Scientist: The target is the flagellar biosynthesis repressor FlbT from Betaproteobacteria: MSLKISLKAGERIFVGGAVIQNGPTPCEFLIHNDVPLLREKDILNEDEATSHCRRIQLCVQLMYMDRPNLTGYQKKYAQLVDELLIAAPSTASFVADINHHLAFGEYYHAIKSAKRLVAYEEELIRHAQST

The starting design is a 94-residue minibinder: EEEEEEESEEQREVRRLLRLGEEGEREARARRRRADDRPSRSSRRIHFRFDFPDEYEEKRRRAGEVSEEDEREFFAAMDREIDEFIRRFRERRR

Predicted structure:
Amino acid sequence: MSLKISLKAGERIFVGGAVIQNGPTPCEFLIHNDVPLLREKDILNEDEATSHCRRIQLCVQLMYMDRPNLTGYQKKYAQLVDELLIAAPSTASFVADINHHLAFGEYYHAIKSAKRLVAYEEELIRHAQST
Amino acid sequence: EEEEEEESEEQREVRRLLRLGEEGEREARARRRRADDRPSRSSRRIHFRFDFPDEYEEKRRRAGEVSEEDEREFFAAMDREIDEFIRRFRERRR
């Protein structure tokens, strides 16, 4: 099965453990086998990690994208999660989902679970501010 | 009956979440200021270039990659601690 990928100038993509950045012109290429893939829209930049849960997402991403520093990211993740559960116990099930996927090495799904946690945080804040 | 002036549990969680976010941003700004004082000139794309602490730390880590089993046990242990925390937290708030 082939997947066609189009990248804009300068656009980044995570493919099979590598981060690739396109050059100054648009490009297209085919991926002929199934590999892990994260489009730039699914990658959280450090400047965008402005909330606590976004920092958790960033940490989970780095466990996958920056394996040589895994133990450091694991320790930071544990710290962030501990702070989160004390502040907002209602997040516990989202954290459990992330932990489950991390424990089984399912980093793509762990990242998706972290994004759901971020969405929950945003909804809580939005709902509390509208009352 | 109602929340005339009392903060709901959701509102308390939001207040605490906002405080955590602010603290984290404050730390991030301080970290960026220290980084700007170093020879490293991290750009707006630093998430793809990763600022490792030092070349020395990278050399040590490179040799001792965490096994899948160690990783699995780490998160399983954390999951057990989280379950215990939630149980005790519910008991306190009853």

Where does it sit?

Colleague: Binder helix 1 runs past the target's Leu124, Ser90, Ala87 and His52, while helix 3 lies against the target's Tyr77, Leu85 and Leu102. All structures and effects on binding here are computational predictions, not measurements. Each trial mutates the template, meaning the best binder so far.

Scientist: Is it true that the variant with R16L, L18A, G21T and F75I binds more poorly than the template?

Colleague: Yes, it is predicted to. Leu16 still touches the target's Ala87 but lacks arginine's hydrogen bond, and Ala18 lets go of target Ile125. Thr21 trades target Arg55 for Ser51 and His52, and Ile75 loses the ring's contacts with target Met63, Tyr77, Leu102 and Ala103. The binder shifts, and lost hydrophobic packing is a plausible cause of the decline.

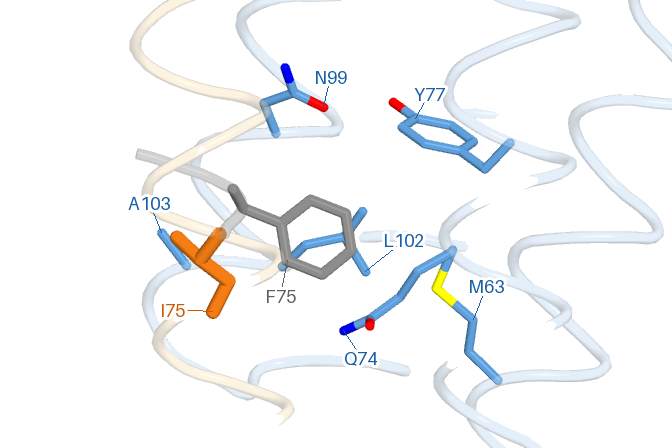
F75I is shown with target Met63, Tyr77, Leu102 and Ala103, the old side chain gray, the new orange and the target's residues blue. Dashes in these pictures mark polar contacts in a single prediction; some don't hold up in repeat predictions, and the text doesn't count them.

Scientist: True or false: G21S, E71R, I82A and F89Y together would cost some binding.

Colleague: False; predicted binding is retained, and the template stays. Arg71 gives up a salt bridge to target Arg67 but hydrogen bonds to the target backbone at Leu102 and Ala103. Ser21 moves from target Arg55 to Ser51 and His52, position 82 remains peripheral, and Tyr89 keeps target Pro89. Gains and losses may cancel in the shifted pose.

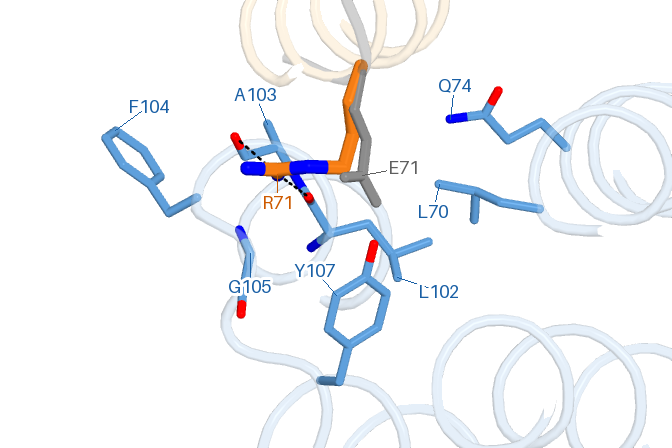
E71R is shown with target Leu102, Ala103 and Tyr107.

Scientist: If R16A were adopted, would it be worth keeping?

Colleague: Yes, predicted binding improves, and this becomes the template. Ala16 still rests on target Ala87, so arginine's hydrogen bond there looks dispensable. The binder resettles, and its Asp79 gains a hydrogen bond to target Asn99, suggesting an indirect benefit.

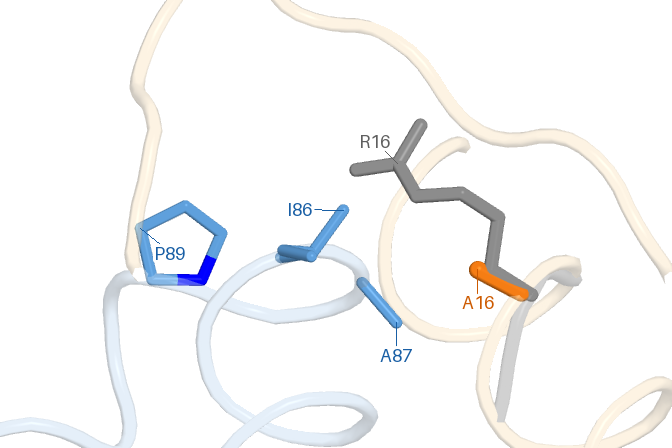
R16A is shown with target Ile86, Ala87 and Pro89.

Scientist: Does the variant with A16V, E57V, E71D and F75I bind more poorly than the template?

Colleague: Yes, far more poorly in the prediction. It cannot be placed reliably, so its contacts are unknown. In the template, Ala16 touches target Ala87 and Glu57 only grazes target Lys75, whereas Glu71 pairs with target Arg67 and Phe75 occupies a largely hydrophobic patch. A shorter acid and a missing ring could both hurt, but neither is isolated.

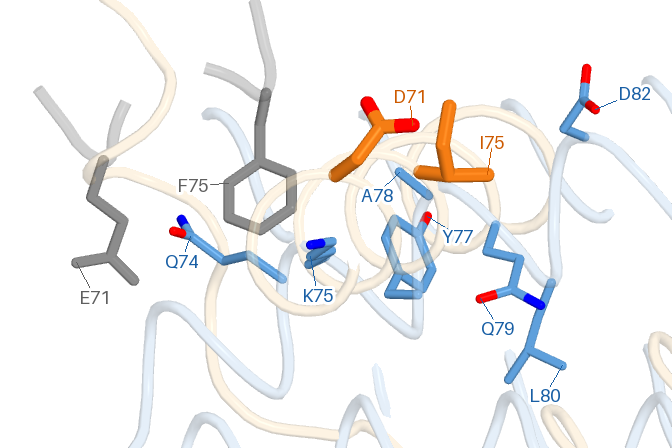
F75I and E71D are shown with the variant laid onto the template's pose, near target Gln74, Tyr77 and Ala78.

Scientist: True or false: E13Q would weaken binding.

Colleague: True, and the predicted loss is large. Gln13 keeps the hydrogen bonds to target Ser90, though it stops packing against that residue. The pose moves, and the binder's Tyr56, Arg60 and Phe75 lose interactions with target Gln74, Thr71 and Asn99, respectively. A charged carboxylate may accept those hydrogen bonds better than an amide, but the local contacts hardly explain so large an effect.

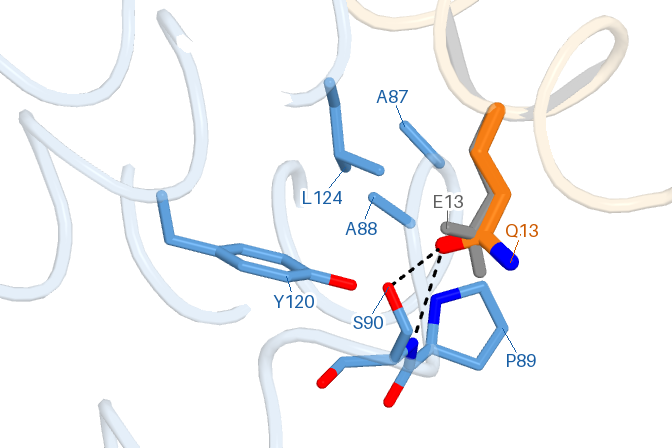
E13Q is shown with target Ala88, Pro89 and Ser90.

Scientist: Would E10A with F48L be worth keeping?

Colleague: Not especially; computed binding barely changes. Ala10 loses the target's Leu124 and His127, and loop residue 48 exchanges target Val81, Asp82 and Leu85 for Gln79. Neither original set of contacts seems essential.

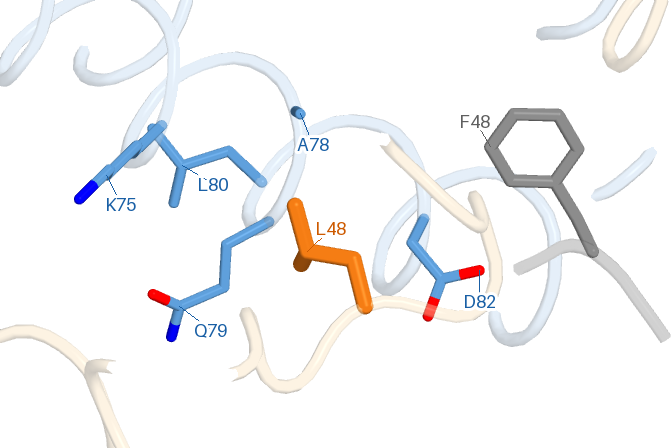
F48L is shown with the old binder laid onto the new pose, near target Ala78, Gln79 and Asp82.

Scientist: Is it true that combining E13T, E27L, F74M and A76V gives a poorer binder?

Colleague: Yes, predicted binding falls steeply, and no dependable pose emerges. The mutations replace Glu13, which bonds to target Ser90, Glu27, which pairs with target Lys76, and Phe74, which leans on target Gln74. Ala76 only brushes target Ala103. Given E13Q, losing Glu13 is a reasonable suspect, though the others may contribute.

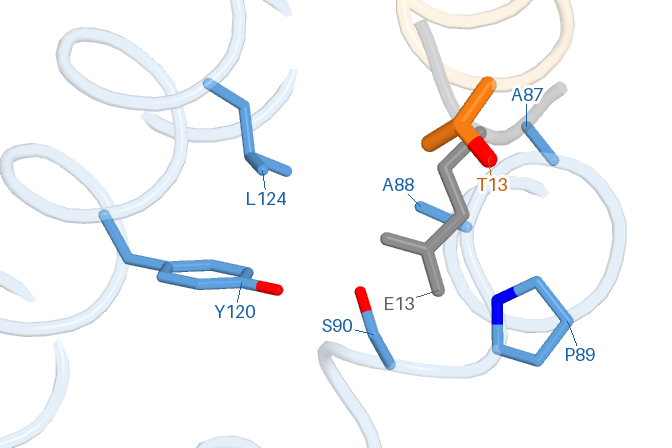
E13T is shown with target Ala88, Pro89 and Ser90.

Scientist: True or false: F48Q would cost some binding.

Colleague: False; binding is expected to hold, without improving on the template. Gln48 has no lasting contact where phenylalanine meets target Val81, Asp82 and Leu85, so this loop ring appears optional. The binder's Tyr56 and Arg60 also lose the same contacts as with E13Q, so those losses alone probably don't explain that trial.

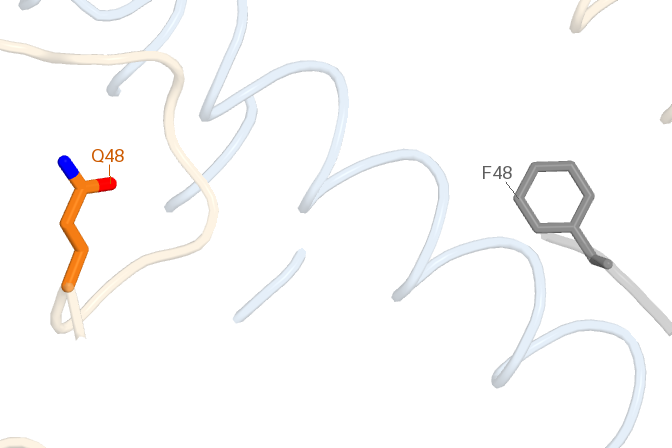
F48Q is shown with the old binder laid onto the new pose and no target residue near enough to draw.

Scientist: If S43Y and F75P were adopted, would they be worth keeping?

Colleague: No, modelled binding declines sharply. Loop position 43 makes no stable contact either way. Pro75 abandons the patch around target Tyr77 and Leu102, and as the binder shifts, its Glu71 loses the salt bridge to target Arg67. Proline removes the aromatic ring and, lacking a backbone NH, may also distort helix 3.

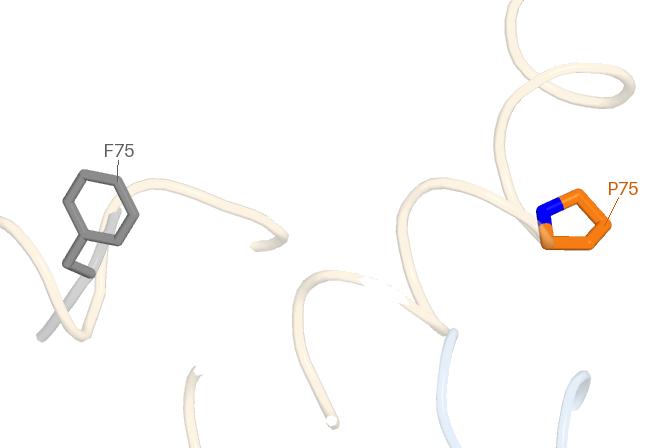
F75P is shown with the old binder laid onto the new pose and no target residue within drawing range.

Scientist: Does the L20N variant bind more poorly than the template?

Colleague: Yes, it is predicted to be much weaker. The binder's Leu20 nestles against target His52, Glu83 and Ala87, while the variant has no trustworthy placement. I infer that this spot needs a nonpolar side chain, since burying an amide costs its hydrogen bonds to water.

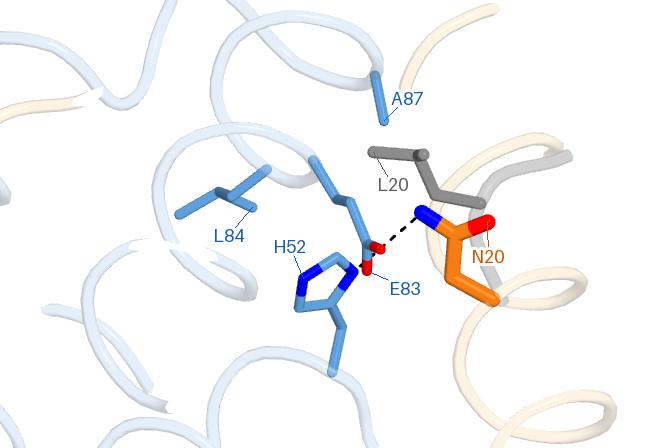
L20N is shown with target His52, Glu83, Leu84 and Ala87.

Scientist: True or false: F75D would lose some binding.

Colleague: True, predicted binding drops. The binder adopts a different pose, with Asp75 forming salt bridges to target Lys8 and Arg39 instead of lying against Met63, Tyr77 and Leu102. A small charged group probably suits that hydrophobic patch poorly, and the new ion pairs don't appear to compensate.

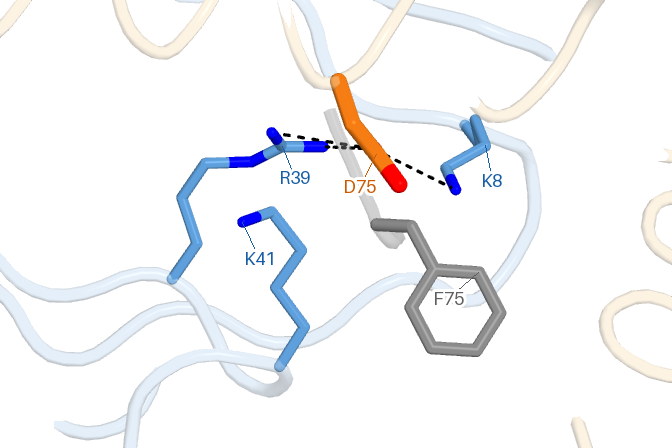
F75D is shown with the old binder laid onto the new pose, near target Lys8, Arg39 and Lys41.

Scientist: Would D79T be worth adopting?

Colleague: Not especially; predicted binding is about level. Thr79 keeps a hydrogen bond to target Asn99 and drops aspartate's bonds to target His100. Neither those bonds nor the negative charge seems necessary.

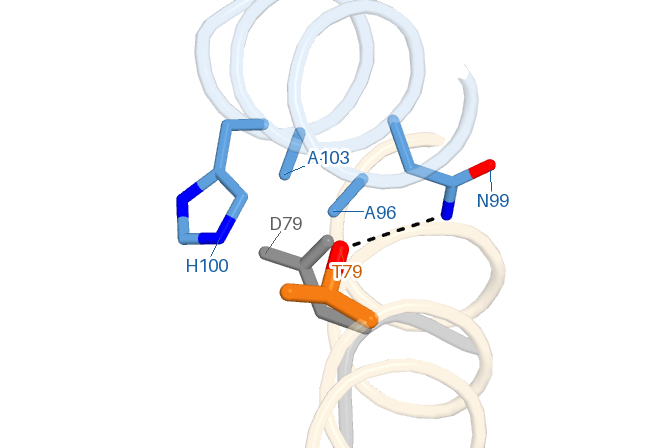
D79T is shown with target Ala96, Asn99 and His100.

Scientist: Is it true that L17V, S43V, F52W and E71Y together weaken binding?

Colleague: Yes, greatly, according to the prediction. Val17 moves from target Ala88 to Glu121, Trp52 moves from target Lys75 to Thr71 and Gln74, and position 43 stays unengaged. Tyr71 gains packing on target Leu102 and Tyr107 but forfeits the Arg67 salt bridge, while binder Glu10 stops packing against target His127. The contacts don't single out a cause.

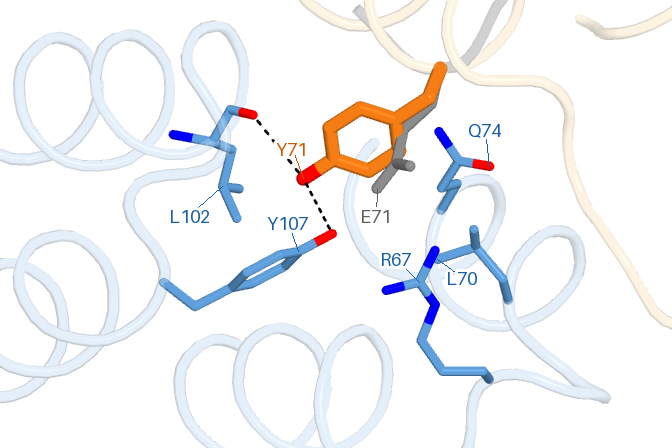
E71Y is shown with target Arg67, Leu70, Leu102 and Tyr107.

Scientist: True or false: G21A, R49N, D79N and F85Y would cost some binding.

Colleague: False; the binder is predicted to gain, and all four enter the template. Asn79 leaves target His100 to bond with the Ala96 backbone, keeping its bond to target Asn99 and packing against both. Ala21 preserves the backbone bond to target Arg55 and may steady helix 1. Position 49 remains free, and Tyr85 keeps target Leu85 but loses Pro89 and Ala92. The fit of Asn79 could help, but the credit belongs to the group.

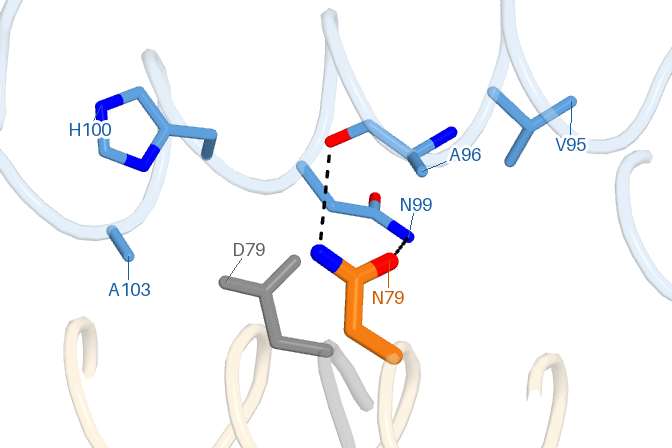
D79N is shown with target Ala96, Asn99 and His100.

Scientist: If G24E, R45Y, R60T and E71W were adopted, would they be worth keeping?

Colleague: No, computed binding is far weaker. Glu24 gains a salt bridge to target Arg55, Tyr45 reaches target Val19 and Met65, and Thr60 still touches target Thr71. Trp71 adds packing on target Met63 and Tyr107 but loses the pairing with Arg67. The added bulk may push the binder into its altered pose, though the contacts alone don't explain the drop.

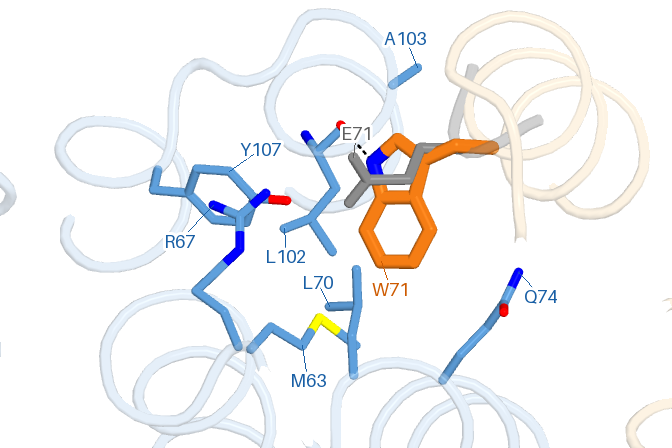
E71W is shown with target Met63, Arg67, Leu70 and Tyr107.

Scientist: Does the variant with E13H and N79A bind more poorly?

Colleague: Yes, by a wide predicted margin. His13 stays against target Ala88 and Pro89 but no longer bonds to Ser90. Ala79 loses asparagine's hydrogen bonds to target Ala96 and Asn99, and the binder shifts. Helices 1 and 3 each lose a polar attachment, and either loss could matter.

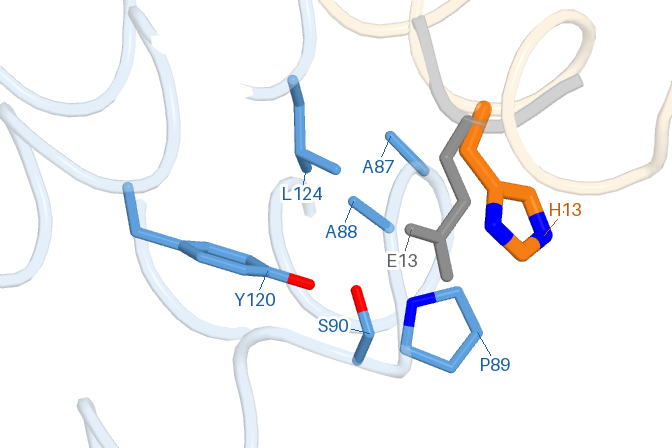
E13H is shown with target Ala88, Pro89 and Ser90.

Scientist: True or false: A28K with F89Y would reduce binding.

Colleague: False; modelled binding improves, and both join the template. Where Ala28 has no stable contact, Lys28 reaches the backbone of target Glu46 with a hydrogen bond, despite the like charge of target Arg55 nearby. Tyr89 rests on target Pro89 as phenylalanine does. The new bond is a plausible reason, although neither mutation appears alone.

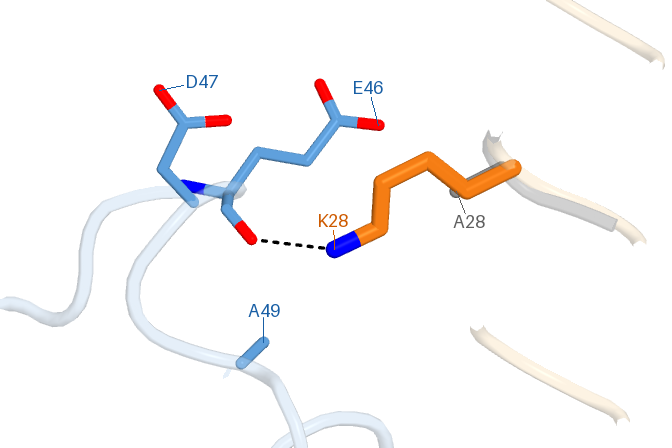
A28K is shown with target Glu46, Asp47 and Ala49.

Scientist: Would L20S, R44Q, F74Q and Y85K be worth keeping?

Colleague: No, predicted binding declines heavily. Ser20 hydrogen bonds to target His52 and Arg55 but loses packing on Glu83 and Ala87. Binder residue 74 comes off target Gln74, Lys85 exchanges target Leu85 for a salt bridge to Asp82, and position 44 stays free. The pose shifts, and binder Lys28 loses its bond to target Glu46. The new polar contacts seem a poor substitute for nonpolar packing.

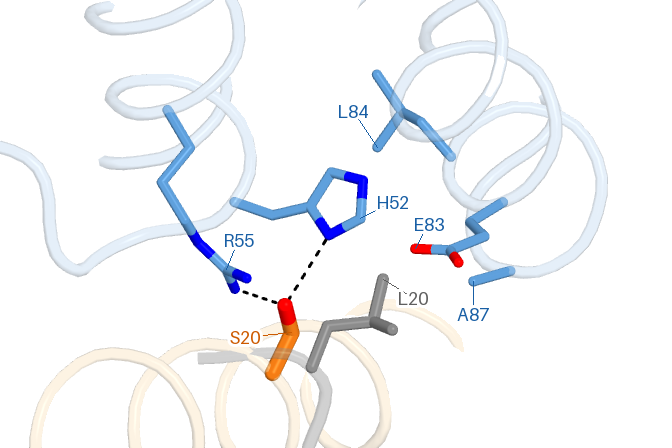
L20S is shown with target His52, Arg55, Glu83 and Ala87.

Scientist: Is it true that the F75Y variant binds more poorly than the template?

Colleague: No, predicted binding is comparable, so Phe75 stays. Tyr75 retains target Tyr77, Asn99, Leu102 and Ala103, losing Met63 but adding a hydrogen bond to target Gln74. The aromatic ring appears to be what counts.

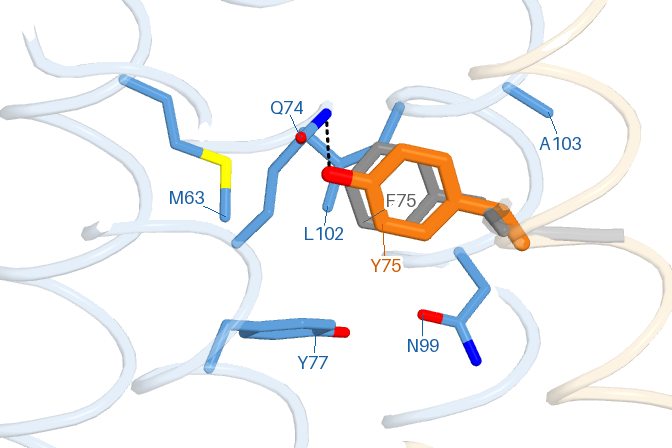
F75Y is shown with target Met63, Gln74, Tyr77 and Leu102.

Scientist: Which design is best overall?

Colleague: The one carrying R16A, G21A, A28K, R49N, D79N, F85Y and F89Y, which is predicted to bind far better than the start, with a confidently modelled interface: EEEEEEESEEQREVRALLRLAEEGEREKRARRRRADDRPSRSSRRIHFNFDFPDEYEEKRRRAGEVSEEDEREFFAAMNREIDEYIRRYRERRR

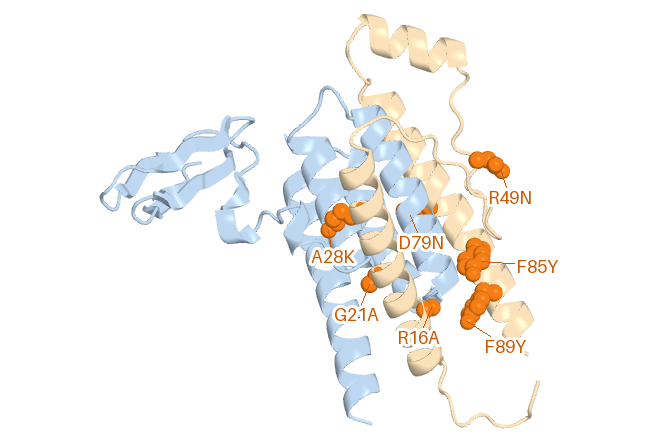
The final complex is shown with the target pale blue, the binder pale orange and side chains that differ from the start as orange spheres.

Scientist: So what does this target want from a binder?

Colleague: The predictions favor three anchors, each supported by a single mutation: glutamate at 13 against target Ser90, leucine at 20 against target His52, Glu83 and Ala87, and phenylalanine or tyrosine at 75 against target Tyr77 and Leu102. They also prefer alanine to arginine at 16, and accept a small polar residue at 79 that bonds to target Asn99.

With less certainty, because the mutations come in groups, they favor the binder's Ala21, Lys28 and Asn79, and accept tyrosine at 85 and 89. Glutamate at 71, facing target Arg67, is the safer choice: arginine is tolerated in one combination, while aspartate, tyrosine and tryptophan appear only in designs predicted to be far weaker. Binder positions 10 and 48 look forgiving.

The predictions argue against replacing the binder's Glu13, even with glutamine, making position 20 polar, or removing the aromatic ring at 75. Extra contacts elsewhere do not appear to make up for losing one of those anchors.